The surface the binder covers on the target, a PD-(D/E)XK endonuclease-like domain-containing protein from Devosia sp., is mostly exposed strand, rich in nonpolar and aromatic side chains, with charged residues among them. The binder is a 78-residue minibinder that meets it with its first and third helices. All poses and binding effects here are computed estimates, and only experiments could confirm them.

Target: MIGLSLHALLQYLAPYEAGDRGDIADNALLQLLPAHPQYHQSIRDKALSILSGPDAKLLFGKNSRAELPIFVYGENDLNPIQIIGRVDRTIVSNDEVLLVDFKSNATPPASELHVSGPYLTQMGLYLRCGQKLFPEHKVSTALYWTSTQNLMMLSNELLLNTTSTFNIT
Starting binder: MSKEIKELIKKIVKTAQTIIVALFLEDDKKLKKAIKRLKELLKEIKEAMKREGASEQLRNIYNSFIKPLELVLERLSR

Predicted complex (target, then binder):
Amino acid sequence: MIGLSLHALLQYLAPYEAGDRGDIADNALLQLLPAHPQYHQSIRDKALSILSGPDAKLLFGKNSRAELPIFVYGENDLNPIQIIGRVDRTIVSNDEVLLVDFKSNATPPASELHVSGPYLTQMGLYLRCGQKLFPEHKVSTALYWTSTQNLMMLSNELLLNTTSTFNIT
Amino acid sequence: MSKEIKELIKKIVKTAQTIIVALFLEDDKKLKKAIKRLKELLKEIKEAMKREGASEQLRNIYNSFIKPLELVLERLSR
């Protein structure tokens, strides 16, 4: 609930100038979380901190696109894999693509080796689909832990091993 | 699902992939061509669904994928 409101607020505020974001955030939170005004200030302050933080230019700059849809049709009809999700941020540069998903866990893991299996599976599927979408780019992935404002790169080897049993064509 | 519908879904997925790549690479010619092709494919699959009915699997694909794709296409056509 709070994490979803924070993620939506980040995506909504990103196009606006820094000086305008505070008032816009207040109005948006009335719509996003009307029943819990006691959380509005903390969510707003976290969003503004992230948008002015050291990763903001990467995550929300000119090369970043929000909400890349991920969709696949598997050839195996017995259990076709239809991965439909939205990557929070996709950053496209010359020959590289970075896929980033926001996570709002209160206590993030210390390293990729301690990231939960479901998160690794999600990001591994994003990696495999991203490689198909951008075959001429080097595709990488990261988790952005909003609670600690930490960008955690995930190794392709770990993600491909985690999803080795998935057939994505 | 029938073979016809399966093939239409595959074409729709690939065309949607082309649109995404065209948007990210800012290739307006590729984007316009892919949008036109997607509109034709969406019409074809709706007609096929009317003729054959929709299985539970097809209804799930339609609601989770094709419906959202139509909304995106509507915005891109403005």

At the start, helix 1 of the binder does most of the work. Its I9, K10 and V13 lie against target Y73, A16 and I20 reach target F71, and Q17 and V21 meet target L133. F24 covers target R65, L68, T90 and V92, while E26, just past the helix, forms a salt bridge with target R65. From helix 3, F65 rests on target F71. Each variant below edits the incumbent, the best design so far.

### Variant 1: Q57->N with F65->Y

Q: Both edits are in helix 3 of the binder. Q57 only grazes target D77, and F65 stacks against target F71. What happens to binding?

A: Predicted binding is stronger, and both edits are carried forward. The N57 side chain hydrogen-bonds to the backbone of target D77 and touches L78. Y65 hydrogen-bonds to target N79 and rests on P80 and I81. Tyrosine probably helps by keeping an aromatic ring while adding a polar group, but the two edits are not separated.

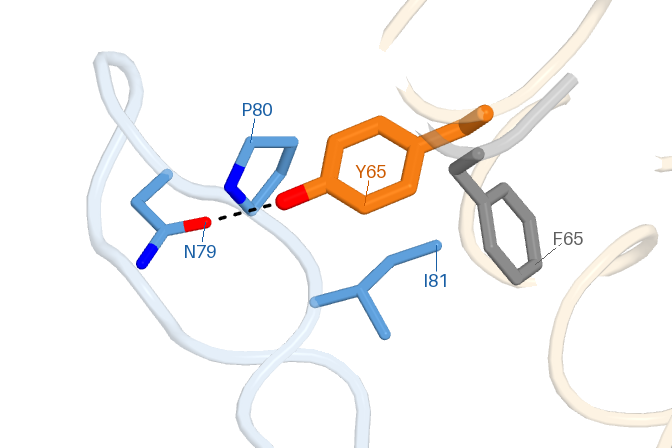
F65->Y near target N79, P80 and I81, with the old side chain gray, the new one orange, target residues blue, and the old binder laid onto the new pose. These views use one predicted model apiece and draw its polar contacts as dashes; some don't hold up in repeat predictions, and the text doesn't count them.

### Variant 2: V13->R

Q: V13, in helix 1 of the binder, sits against target F71, V72 and I81. What does arginine do there?

A: It is far less likely to bind, by the model, so V13 stays. The model finds no pose it trusts for R13, so there are no new contacts to read. The likely reason is charge: a long, positively charged side chain replaces a small nonpolar one facing nonpolar neighbors.

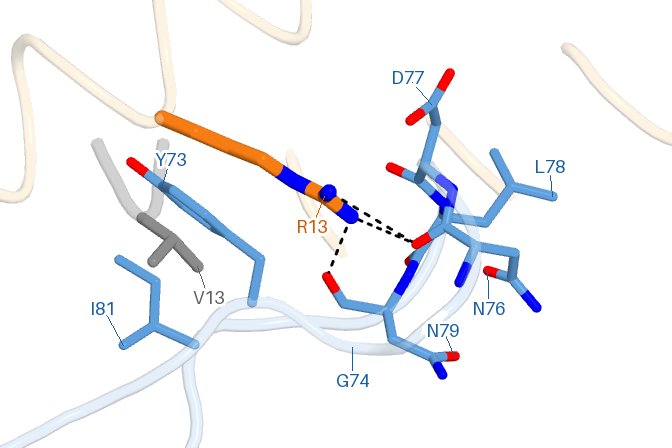
V13->R, with target Y73, G74, N76, D77, L78, N79 and I81.

### Variant 3: I9->V with F24->R

Q: Binder I9 touches target Y73, P80 and I81. F24, near the end of helix 1, covers target R65, L68 and T90, and its backbone hydrogen-bonds to R65. How does the pair of edits fare?

A: The pair is predicted to impair binding, and the incumbent keeps I9 and F24. V9 holds on to target Y73 and P80 but loses I81. R24 still touches target R65 and L68, and its side chain hydrogen-bonds to the backbone of A66, yet the contact with T90 is gone. One plausible cost is placing a positive charge beside target R65, which is also positive; the share due to V9 is unknown.

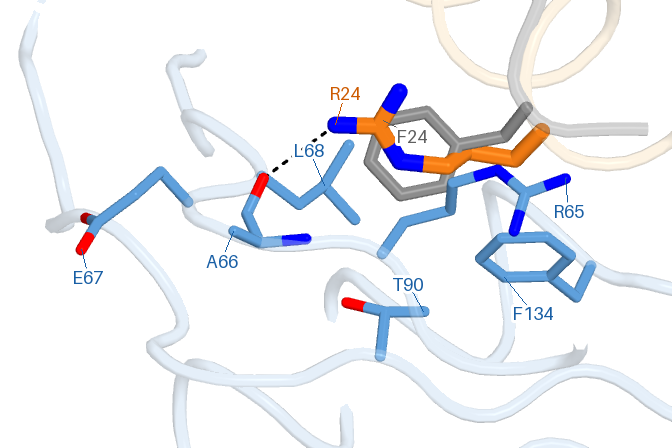
F24->R, with target R65, A66, E67, L68, T90 and F134.

### Variant 4: N57->E

Q: The incumbent's N57 hydrogen-bonds through its side chain to the backbone of target D77 and touches L78. What if it becomes glutamate?

A: Predicted affinity falls, and N57 is retained. E57 still lies against target D77, but the hydrogen bond and the L78 contact are lost. Two negative charges now sit close together, and their repulsion probably explains the loss.

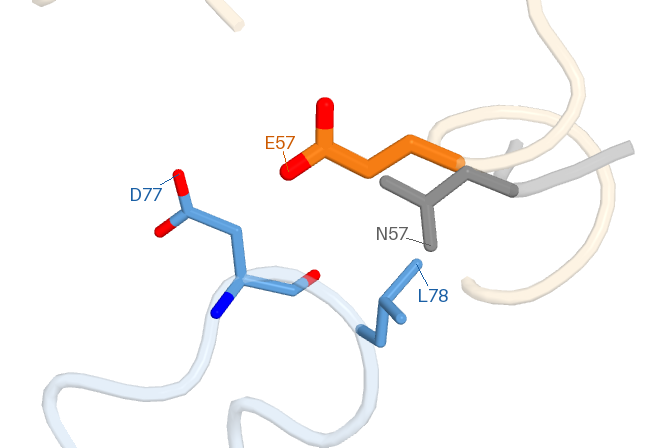
N57->E, with target D77 and L78.

### Variant 5: I20->V, F24->A, K67->E and P68->Y

Q: In helix 1 of the binder, I20 touches target P69 and F71, and F24 covers R65, L68 and T90. In helix 3, K67 and P68 have no steady target contact. What do four edits at once bring?

A: Predicted binding is stronger, and all four join the incumbent. The binder shifts on the surface. V20 now meets target L68, I70, F71 and L133. A24 keeps its backbone hydrogen bond to R65, which needs no particular side chain, and touches L68 and F134. E67 has no steady contact. Y68 lies on target P69, I70, F71 and I84, and its side chain hydrogen-bonds to the backbone of P69. Some contacts at the other end are given up, including the salt bridge from binder K6 to target D77. Y68 makes the most new contact, which suggests a large role, but this variant cannot prove it.

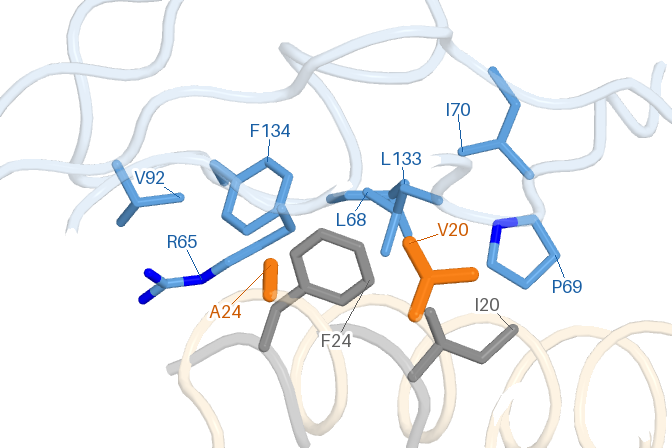
F24->A and I20->V, with target R65, L68, P69, I70, V92, L133 and F134.

### Variant 6: R75->Y

Q: R75, late in helix 3 of the binder, hydrogen-bonds through its side chain to the backbone of target A66. What does tyrosine do instead?

A: The edit is predicted to improve binding, so Y75 is carried forward. It trades the hydrogen bond for contact with target E67, L68 and P69. Elsewhere, binder L25 gains target F134 and S64 hydrogen-bonds to Q82, while V20 and A24 let go of L68. An aromatic ring probably suits the nonpolar L68 and P69 better than a charged chain.

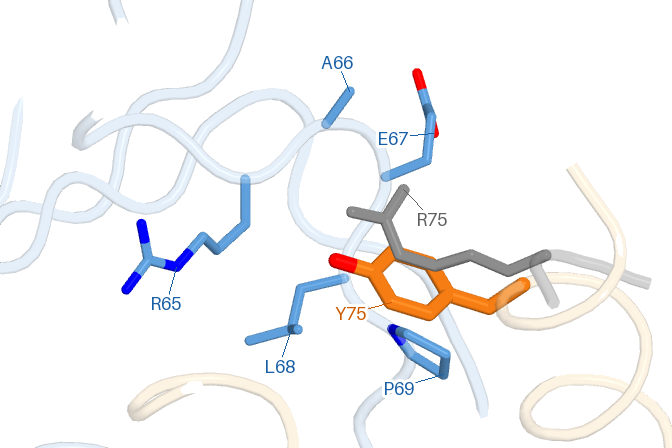
R75->Y, with target R65, A66, E67, L68 and P69.

### Variant 7: Y68->Q

Q: Binder Y68 lies across target P69, I70, F71 and I84. What if glutamine takes its place?

A: Predicted affinity falls sharply, and Y68 stays. Q68 finds no steady target contact and the pose shifts; binder Y65 loses target F71 and E67 loses I84, though I9 and K10 now reach Y73. With a single edit, the loss points at this position: glutamine has no aromatic ring to cover that nonpolar patch.

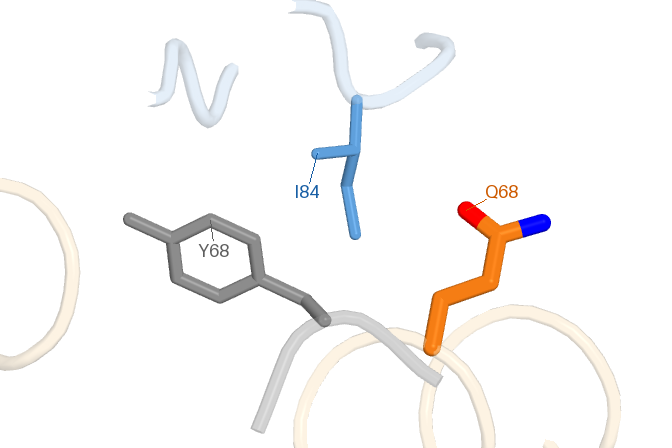
Y68->Q near target I84, with the old binder laid onto the new pose.

### Variant 8: V13->W with V21->W

Q: In the incumbent's pose, binder V13 just brushes target T169, while V21 touches L133 and F134. What do two tryptophans do in helix 1?

A: By the model, this variant is much less likely to bind, and both valines remain. Yet contact grows: W13 reaches target F71 and Y73, and W21 spans L68, L99, G130, L133 and F134. The contacts therefore don't explain the result. Bulk may be the trouble, since neighboring V20 loses L133 and L23 loses L68.

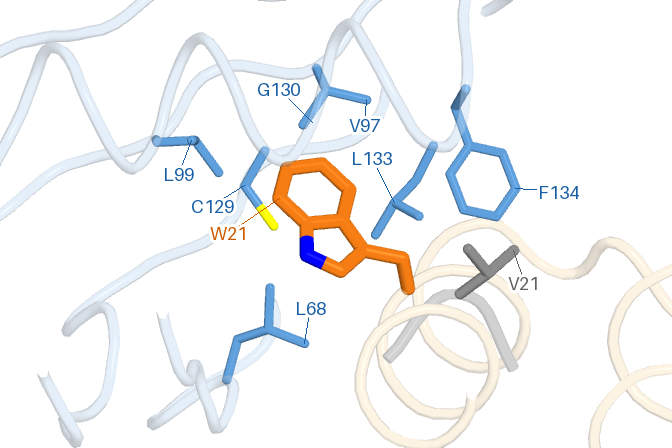
V21->W, with target L68, V97, L99, C129, G130, L133 and F134.

### Variant 9: E74->K

Q: Binder E74, in helix 3, forms a salt bridge with target R86. What if its charge is reversed?

A: Predicted binding is essentially unchanged, and the incumbent keeps E74. K74 has no steady target contact, while V20 gains target I70 and the Y68 side chain hydrogen-bonds to the backbone of P69. Either the salt bridge is worth little here or these gains offset it.

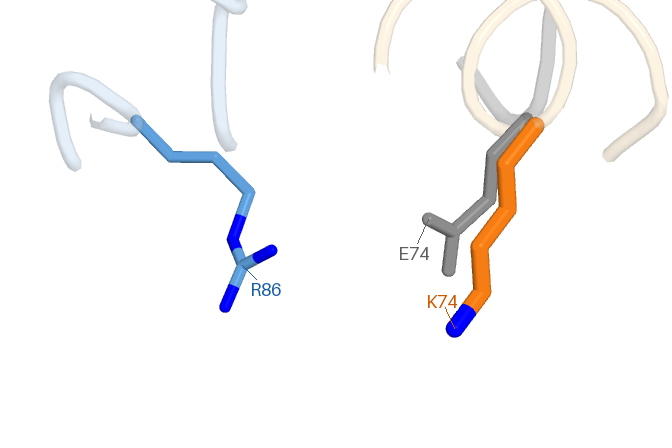
E74->K, with target R86.

### Variant 10: L25->E

Q: L25, at the end of helix 1 of the binder, touches target F134. How does glutamate do?

A: Predicted binding is far weaker, so L25 is kept. E25 makes no steady target contact, and helix 3 suffers too: S64 loses its hydrogen bond to target Q82, Y65 loses F71 and E67 loses I84. A negative charge is likely a poor partner for the nonpolar ring of F134.

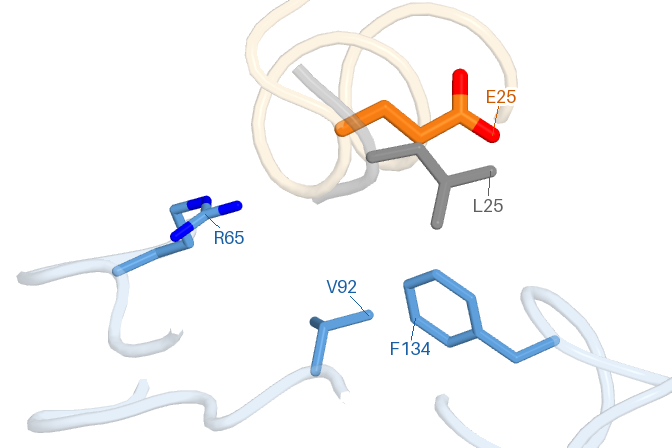
L25->E, with target R65, V92 and F134.

### Variant 11: A24->Q

Q: Binder A24 touches target F134, and its backbone hydrogen-bonds to R65. Is there a place for glutamine?

A: The edit is predicted to impair binding severely, and A24 stays. No trustworthy pose emerges for Q24. Its larger, polar side chain may not fit where alanine does; the F24 of the start belonged to an earlier pose.

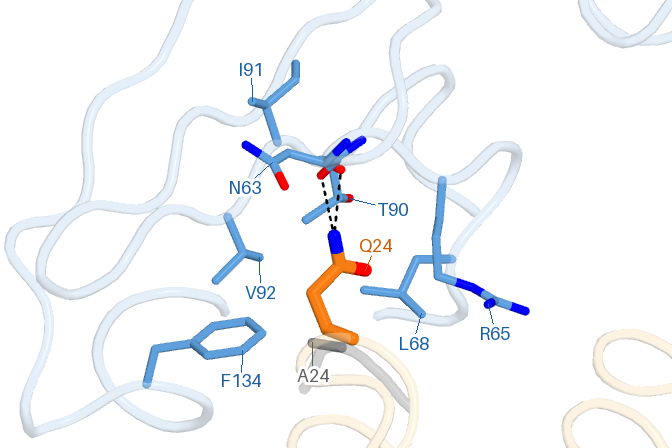
A24->Q, with target N63, R65, L68, T90, I91, V92 and F134.

### Variant 12: A24->W with Y75->F

Q: A24 is as before, and binder Y75 covers target E67, L68 and P69. What comes of a large ring at 24 and a ring without its hydroxyl at 75?

A: Predicted affinity drops a long way, and neither edit is kept. The model settles on no reliable pose, so no contacts can be compared. Size at position 24 is a suspect, but the edits are not separated.

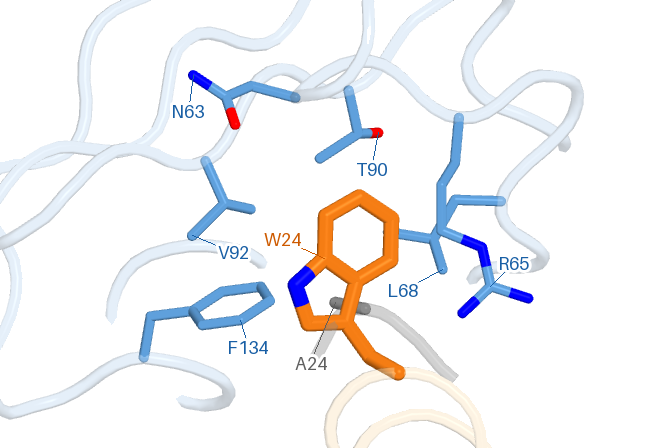
A24->W, with target N63, R65, L68, T90, V92 and F134.

### Variant 13: A24->W with I61->S

Q: The same tryptophan now comes with a second edit in helix 3, at I61, which grazes target Y73 and Q82. What is the result?

A: Again the variant is far less likely to bind, by the model, and the incumbent stands. No pose is dependable here either. Tryptophan at 24 is common to both failures, which fits a size limit there without proving it; I61->S also removes a nonpolar side chain.

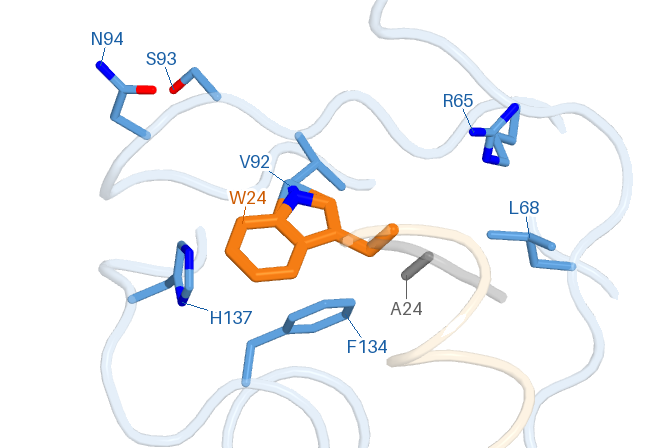
A24->W, with target R65, L68, V92, S93, N94, F134 and H137.

### Variant 14: Y65->F

Q: Since the binder shifted, Y65 touches only target F71. What if it returns to phenylalanine?

A: Predicted binding is stronger, and F65 is carried forward. It still rests on target F71. Binder I9 gains Y73, V13 gains T169 and V20 gains I70, while L25 loses F134 and S64 loses its hydrogen bond to Q82. Tyrosine's hydroxyl had no visible partner in this pose, so dropping it probably costs little and suits a nonpolar setting.

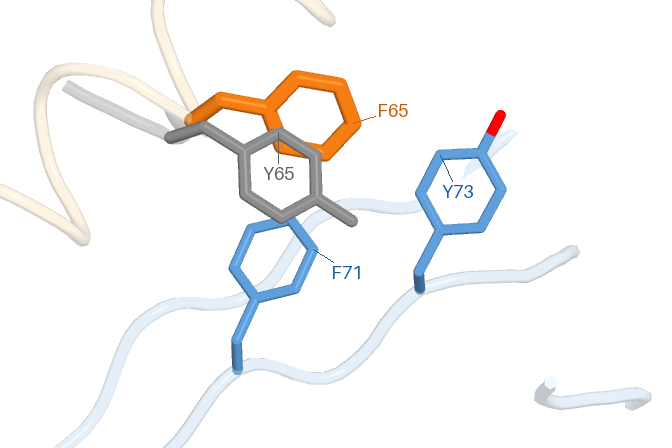
Y65->F, with target F71 and Y73.

### Variant 15: L25->I with Y75->H

Q: Binder L25 now only grazes target R65, V92 and F134, and Y75 covers E67 and P69. How do isoleucine and histidine compare?

A: The pair is predicted to impair binding badly, so L25 and Y75 remain. I25 still grazes target V92 and F134, but H75 has no steady contact and the pose shifts. V13 loses T169, V20 trades I70 for P69, and L23 loses P69. The more polar histidine may be a weaker match for this patch, though the edits are not separated.

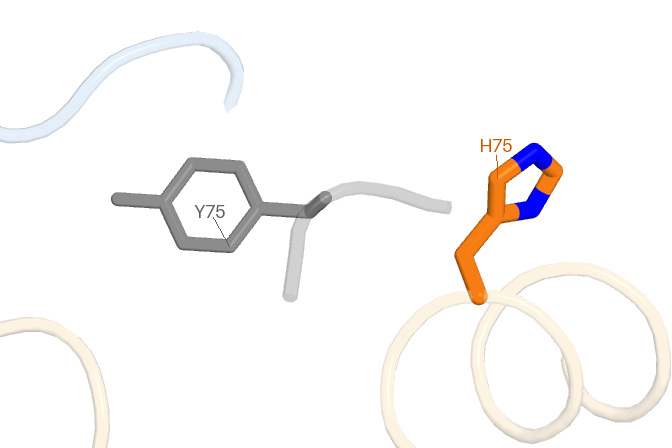
Y75->H, with the old binder laid onto the new pose and no target residue close enough to be drawn.

### Variant 16: V13->I with A16->I

Q: In helix 1 of the binder, V13 touches target Y73 and T169, and A16 only grazes F71. What do two isoleucines do?

A: Predicted affinity rises, and both edits are carried forward. I13 keeps target Y73 and T169 and adds F71, which I16 now also covers firmly. Slightly larger nonpolar side chains probably fill this surface better, though the share of each is unknown.

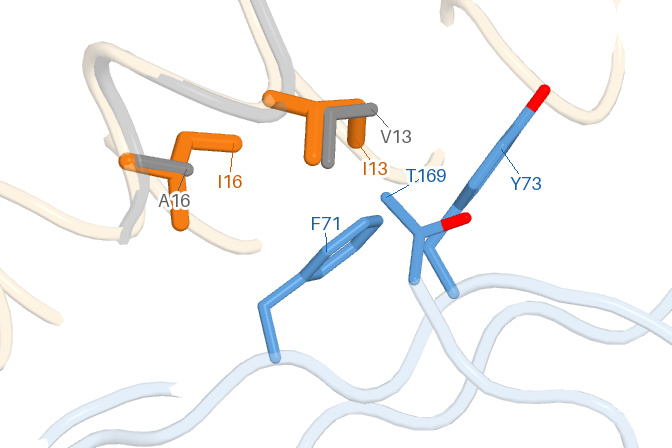
V13->I and A16->I, with target F71, Y73 and T169.

### Variant 17: Q17->N with N60->K

Q: Binder Q17 touches target L133, and its side chain hydrogen-bonds to the backbone of T169. N60, in helix 3, grazes Q82. Do these edits matter?

A: Hardly, by the model: predicted binding stays about level, and the incumbent is kept. N17 still touches L133 but loses the hydrogen bond, perhaps because its side chain is shorter. K60 grazes Q82 as before.

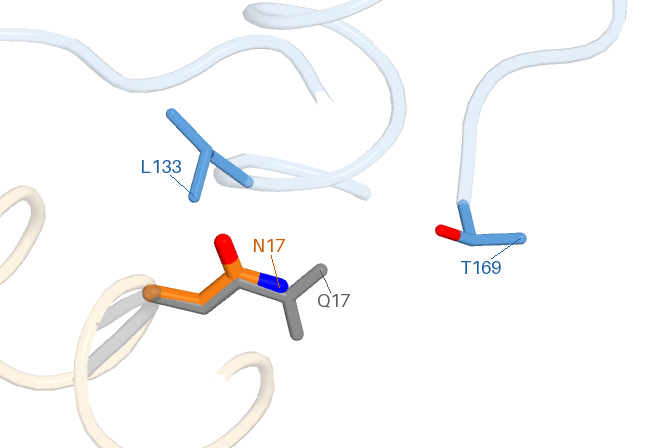
Q17->N, with target L133 and T169.

### The best design

The incumbent after variant 16 is the overall best, and its predicted binding is far stronger than the start's.

Final binder: MSKEIKELIKKIIKTIQTIVVALALEDDKKLKKAIKRLKELLKEIKEAMKREGASENLRNIYNSFIEYLELVLEYLSR

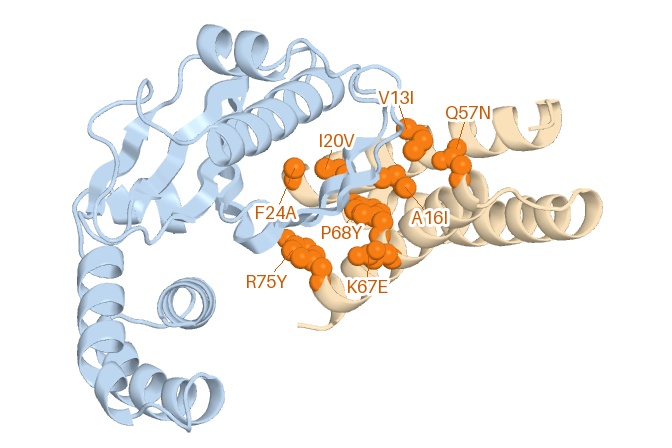
The whole final complex, with the target pale blue, the binder pale orange, and side chains that differ from the start as orange spheres.

### What this target wants from a binder

The predictions favor a nonpolar helix 1 and an aromatic helix 3. On helix 1, positions 13 and 16 face target F71 and Y73 and do well with isoleucine; arginine at 13 fails badly, as does tryptophan when paired with another at 21. Position 20 suits valine, beside target I70 and L133. Position 24 favors alanine in the final pose: glutamine fails there, and so do both pairs containing tryptophan. Position 25 favors leucine over glutamate.

On helix 3, tyrosine at 68 is the clearest need, covering target P69, I70, F71 and I84. Position 65 wants an aromatic ring over F71, with phenylalanine preferred in the final pose. Tyrosine at 75 beats arginine, while phenylalanine and histidine were tried only in failing pairs.

Polar contacts at the rim appear less decisive: losing the salt bridge from 74 to target R86 changes little. Like charges are still best avoided, as glutamate at 57 near target D77 suggests. More contact alone is no guarantee, as the paired tryptophans show.